Mutations in a minibinder against an archaeal SWIM-type domain-containing protein

The target, from an archaeal SWIM-type domain-containing protein: MEPVNWKELLQKLVAEASVLRGERMQAQVLKQTVAHALQQAESESADAKIVGRLDLLLMELTEVTKENVCTNTKCPHYSKRCKMR

The starting minibinder, 92 residues long: QRLRRELARLARALLAALSGEARRKLAIVLASPSPSAAIEEHLSPDDPAVEALAQYFYWSEKSEPLGFSEAETERAGRRVLRFMEEVLRRRQ

Structure prediction before any mutation:
Amino acid sequence: MEPVNWKELLQKLVAEASVLRGERMQAQVLKQTVAHALQQAESESADAKIVGRLDLLLMELTEVTKENVCTNTKCPHYSKRCKMR
Amino acid sequence: QRLRRELARLARALLAALSGEARRKLAIVLASPSPSAAIEEHLSPDDPAVEALAQYFYWSEKSEPLGFSEAETERAGRRVLRFMEEVLRRRQ
């Protein structure tokens, strides 16, 4: 059978990531799942949008699992309030 | 670097094409603690220009603080480039 249902898989992975706020060990496991999905999507020449969304989620999970990412204030986007460059 | 210049060129083209509403959506996504969740929640239906720009800005802002190697940064940047090129091609 031809395709992974990438849209459904992405929605599930995004939802799981949202629930894992603050759970660094579980975020590390999910990061590996997303990394494998990205590798599979690239090997199957999946649509650039799908590949891009998986890559974005992988970068977000990488941020959660890195030591110097901390948003323990009441305003979680406070340090990101400034525009990107 | 050639990759960085190419990405910046495409990002300018996409930004110039955004409506005011699309610019507001981009700002919402970029301010979110989870851009992926914000895309799923706020970009209905598909708004691929906003998505591509969100990916570009996240890549640009986060690659260095996340400690990406040169190879990882380039690989991620090429994925963003491919998506931006596809979005611009479809708008023609």

The site was mostly helical, with the target's hydrophobic V14, L56 and M59 set among basic K49 and R53 and acidic E42, D47, D55, E60 and E63. The binder met it through helices 3, 4 and 5 and adjoining loops. All structures and outcomes here were computed, so experiments might show something different. Each step mutated the best design so far, called the working design, and was compared with it.

1. I39→E made the predicted interaction with the target much weaker. On helix 3, I39 had rested against the target's R53, and the mutant could not be placed reliably. Although glutamate can pair with arginine, this position probably needed a nonpolar surface against the arginine's long side chain.

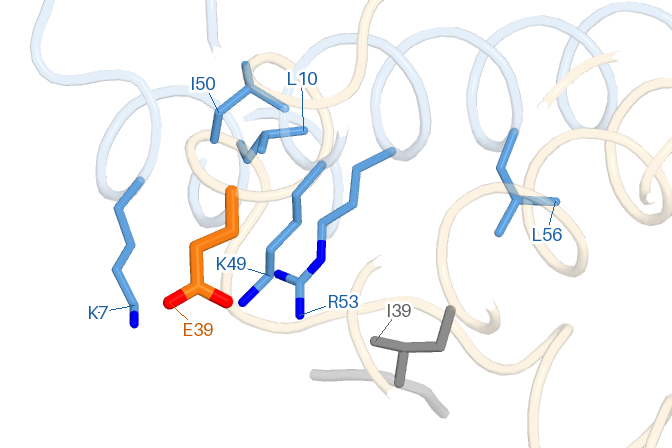
I39→E laid onto the earlier pose near target L10, R53 and L56, with the old side chain gray, the new one orange and target residues blue. Only one of the repeated predictions is pictured each time, with dashes for its possible hydrogen bonds; a bond that most other predictions lack is treated as absent in the text.

2. With A76→S, predicted binding went up. The helix 5 alanine had only grazed the target's D55, whereas serine hydrogen-bonded to it, apparently giving the carboxylate a partner for little added bulk. Elsewhere, binder R82 settled against target A48, and binder L66 lost its backbone hydrogen bond to target K66. The mutation was carried forward.

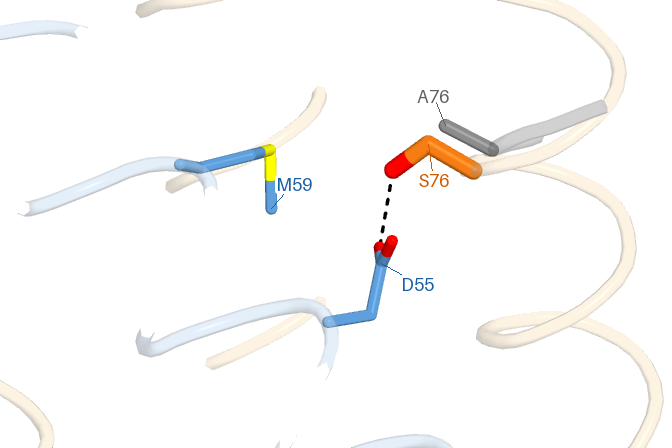
A76→S beside target D55 and M59.

3. The K62→L variant roughly matched the working design in predicted affinity and was not kept. The helix 4 lysine had formed a salt bridge with target E63, while leucine merely brushed that residue and target M59. Binder Y58 also lost contacts, including its hydrogen bond to E63, so these polar pairings seemed dispensable.

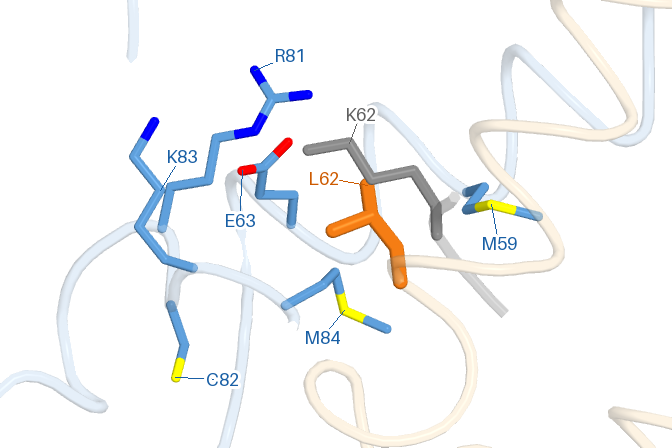
K62→L near target M59 and E63.

4. F68→D was predicted to be affinity-reducing. This loop phenylalanine had lain against target M59, but aspartate only skimmed target K66, and binder I39, Y58 and L66 lost contacts too. A short, charged side chain was presumably poor cover for the methionine.

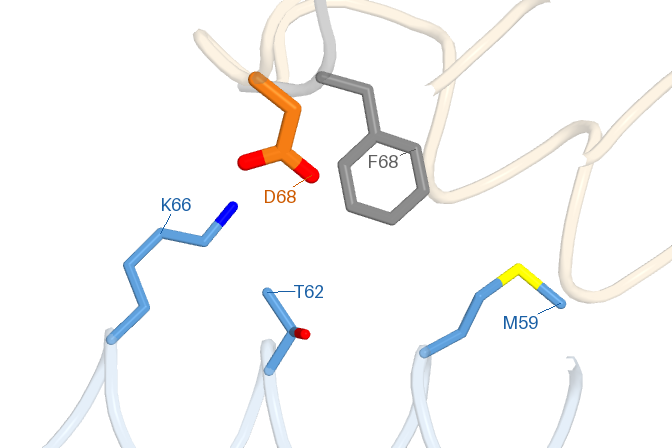
F68→D with target M59, T62 and K66.

5. Together, S34→N, Y58→K and E86→Y appeared to impair modelled binding severely, leaving no dependable pose. The binder's loop residue S34 had hydrogen-bonded to target E60, and its helix 5 residue E86 had hardly reached target A48. On helix 4, Y58 had covered target L56, M59 and E60 and hydrogen-bonded to E63. Losing that ring was a plausible cause, though the mutations were not tested separately.

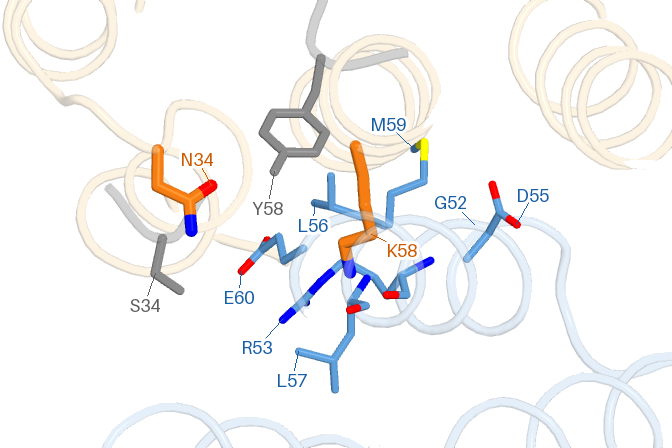
Y58→K and S34→N laid onto the earlier pose, near target L56, M59 and E60.

6. E40→R left the predicted interaction far weaker. On helix 3, E40 had touched target V14 and formed a salt bridge with target R53. The mutant had no well-defined placement, possibly because reversing the charge set one arginine against another.

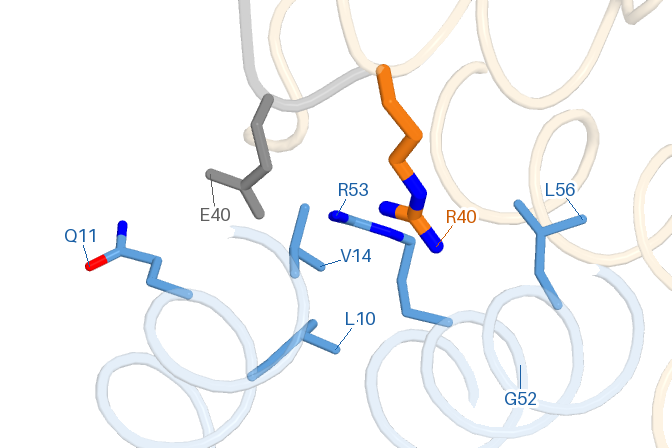
E40→R superimposed on the earlier pose, beside target V14 and R53.

7. With E51→W, computed binding went down. The helix 4 glutamate had formed salt bridges with target K49 and R53. Tryptophan still lay against them but could not balance their charge, which likely mattered. Binder P35 and Q55 also came away from target L56.

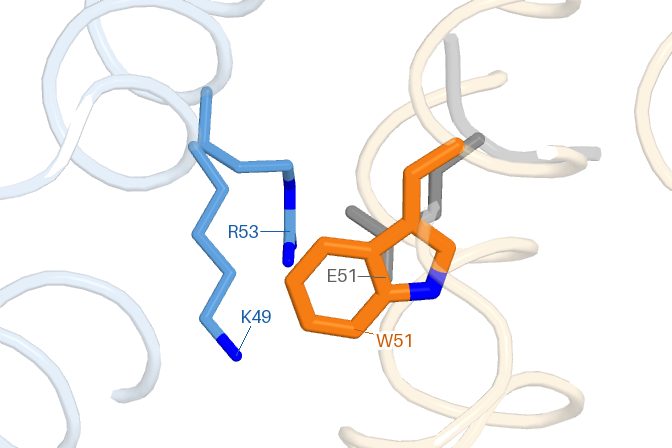
E51→W facing target K49 and R53.

8. The E40→L variant had about the same predicted affinity as the working design and was set aside. Leucine gave up the salt bridge to target R53 and nestled against target Q11 and V14, while binder I39 lost its contact with R53 and binder E51 its salt bridge to target K49. Nonpolar packing may have offset these losses.

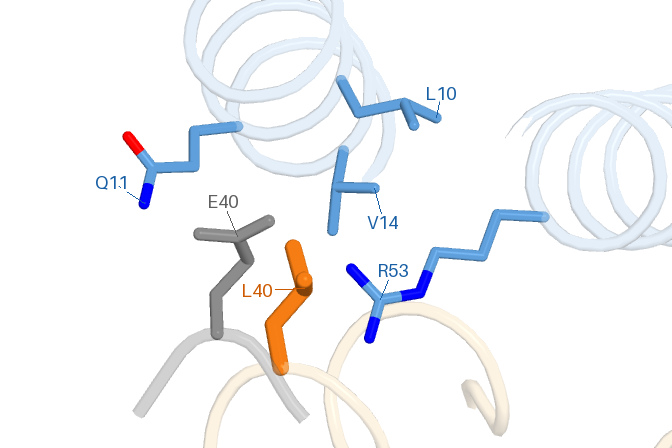
E40→L among target Q11, V14 and R53.

9. E51→D came out as affinity-enhancing in the prediction and joined the working design. The shorter acid kept the salt bridge to target R53 but let go of target K49. Alongside step 7, this suggested that negative charge suited the position, but the contacts did not explain why aspartate beat glutamate.

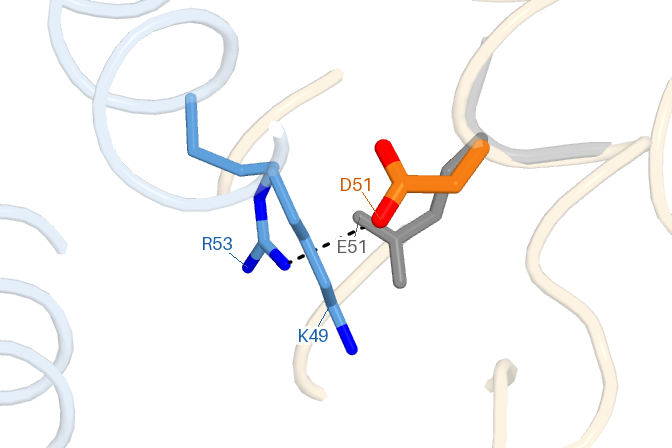
E51→D with target K49 and R53.

10. The combination of E40→Q, Y58→E and R79→L appeared to damage predicted binding badly, and no credible complex emerged. On helix 5, R79 had stretched across target L38 and V51 and formed salt bridges with target E42 and D55. That charge vanished along with the binder's Y58 ring and the E40 charge facing target R53, so no single loss could be blamed.

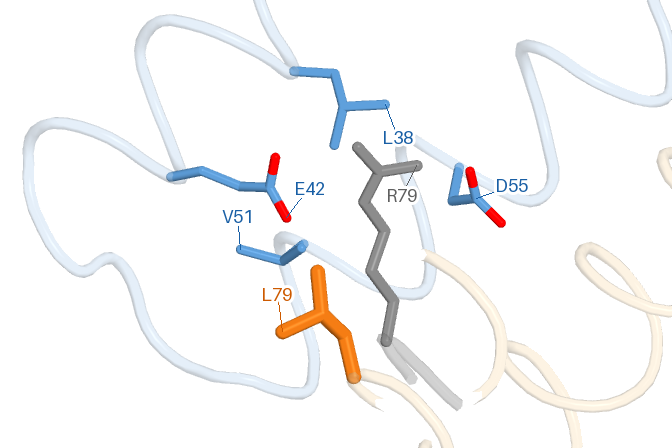
R79→L laid onto the earlier pose, amid target L38, E42, V51 and D55.

11. S36→M weakened the predicted interaction. This helix 3 serine had sat against target V14 and hydrogen-bonded to target E60 through its backbone and side chain. Methionine kept the backbone bond and reached further, to target R53, L56 and L57, while binder P35 lost touch with L56. The extra packing apparently did not repay the missing hydroxyl.

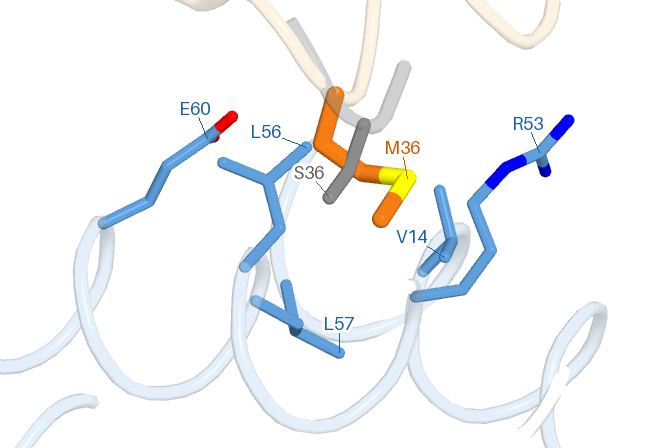
S36→M near target V14, L56, L57 and E60.

12. With S36→Y, predicted binding fell steeply. Tyrosine contacted target V14, R53 and L56, but even the backbone bond to target E60 disappeared, and binder P35 and I39 lost their packing. The bulky ring probably pushed helix 3 out of its seat.

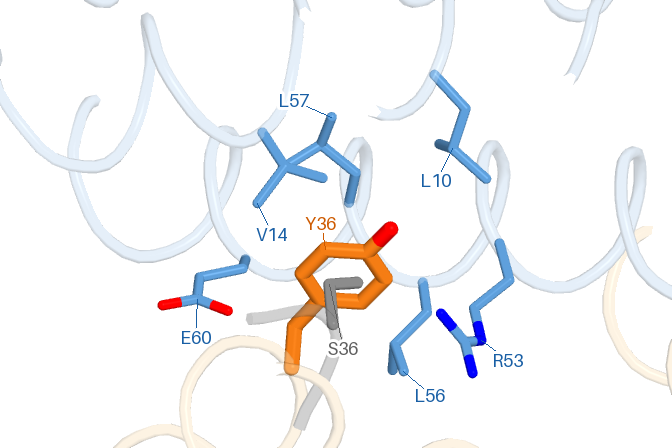
S36→Y beside target V14, R53, L56 and E60.

13. The variant carrying R79→V, F83→I and E86→L had greatly decreased predicted affinity and no trustworthy pose. All lay on helix 5, where R79 had paired with target E42 and D55, and F83 had leaned on target A48 and K49. Binder E86 had been close to the like-charged target D47, but any relief from removing it was seemingly outweighed. The individual effects remained unresolved.

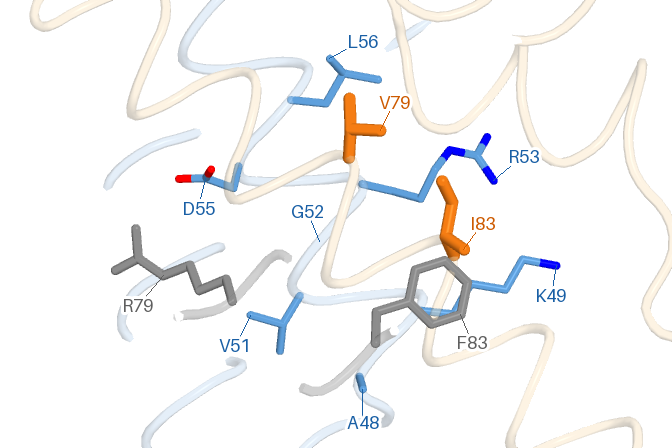
R79→V and F83→I superimposed on the earlier pose, near target A48, K49, V51 and D55.

14. S36→V, H42→Q and L66→I were, as a set, predicted to reduce affinity. Valine added packing on target L56 and L57 but lacked serine's side-chain bond to target E60, and binder P35 and Q55 slipped off L56. Position 42 on helix 3 made no lasting contact either way, and isoleucine on helix 4 kept leucine's contacts with target M59, T62 and E63. Steps 11 and 12 made S36→V the likeliest cause, though it was not isolated.

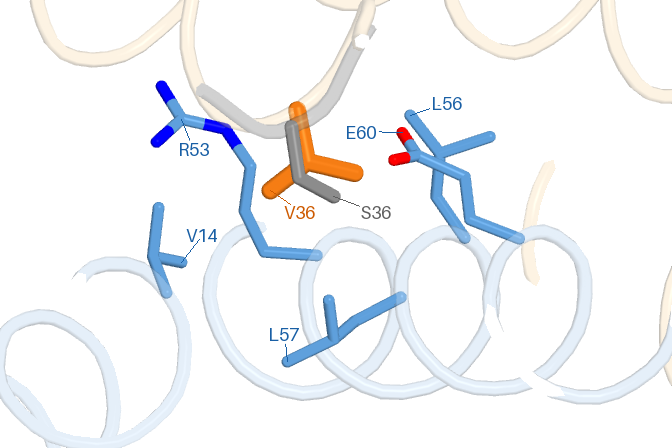
S36→V with target V14, L56, L57 and E60.

15. Together, L30→R, P48→D and F68→M appeared to improve modelled binding, and all were carried forward. Position 30 on helix 2 had no stable contact before or after. On helix 4, D48 formed a salt bridge with target K49 where proline had made no lasting contact, and in the loop, M68 preserved the packing on target M59. The new charge pair was an attractive explanation, but its share could not be separated out.

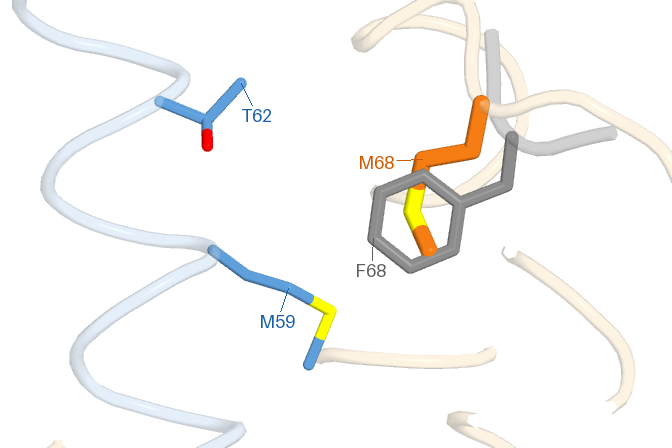
F68→M beside target M59 and T62.

16. R79→S made the computed interaction weaker. Serine scarcely reached target A48 and V51, giving up arginine's packing on target L38 and its salt bridges to E42 and D55. Binder Q55 gained contact with target R53, but the lost length and charge seemed to count for more.

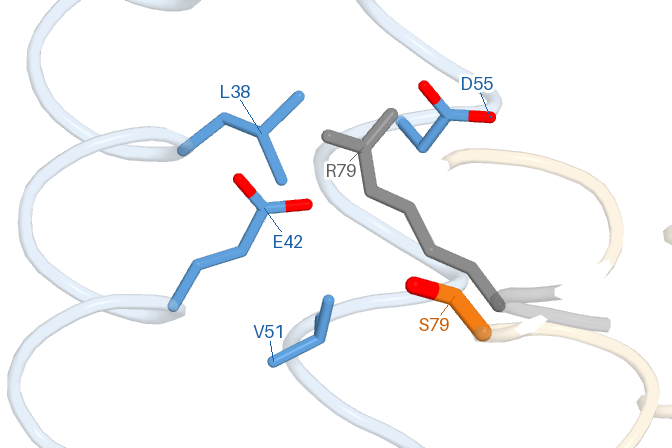
R79→S among target L38, E42, V51 and D55.

17. With E40→R, G67→A and R79→N, predicted binding declined. Binder R40 still touched target V14 but had no salt bridge to target R53, and loop position 67 only grazed target K66, as before. Binder N79 stayed against target V51 and replaced the salt bridges to E42 and D55 with hydrogen bonds, while binder W59 met target M59. The lost charge pairs were plausible causes, though the contacts did not explain why the drop was milder than for E40→R alone in an earlier working design.

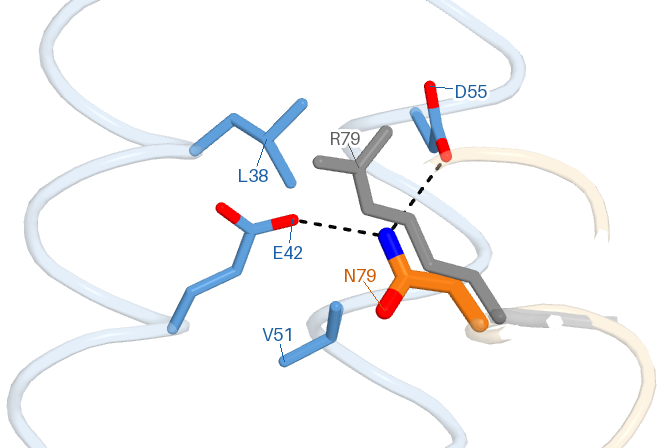
R79→N with target L38, E42, V51 and D55.

The best design overall came from step 15. It carried L30→R, P48→D, E51→D, F68→M and A76→S, had a confidently modelled interface, and was predicted to bind far better than the start.

Its sequence: QRLRRELARLARALLAALSGEARRKLAIVRASPSPSAAIEEHLSPDDDAVDALAQYFYWSEKSEPLGMSEAETERSGRRVLRFMEEVLRRRQ

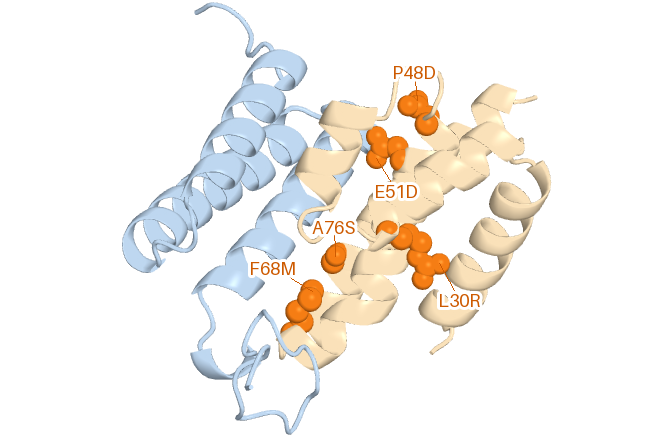
The final complex, with the target pale blue, the binder pale orange and side chains differing from the start shown as orange spheres.

Against this target, the predictions favored nonpolar packing bordered by complementary charges. The packing came from binder P35 and Y58 over target L56, I39 against target R53, methionine or phenylalanine at 68 on target M59, and F83 on target A48 and K49, although P35 was never varied and Y58 and F83 changed only in combinations. The target's basic K49 and R53 were best met by aspartate at binder position 51 and, less certainly, at 48, while position 40 accepted glutamate or leucine. The target's acids favored serine at binder position 36 for E60, serine at 76 for D55, and a long, positive arginine at 79 for E42 and D55. The binder's K62 salt bridge appeared optional. The predictions argued against bulk at binder position 36, acids at 39 or 68, arginine at 40, tryptophan at 51, and shorter, uncharged side chains at 79.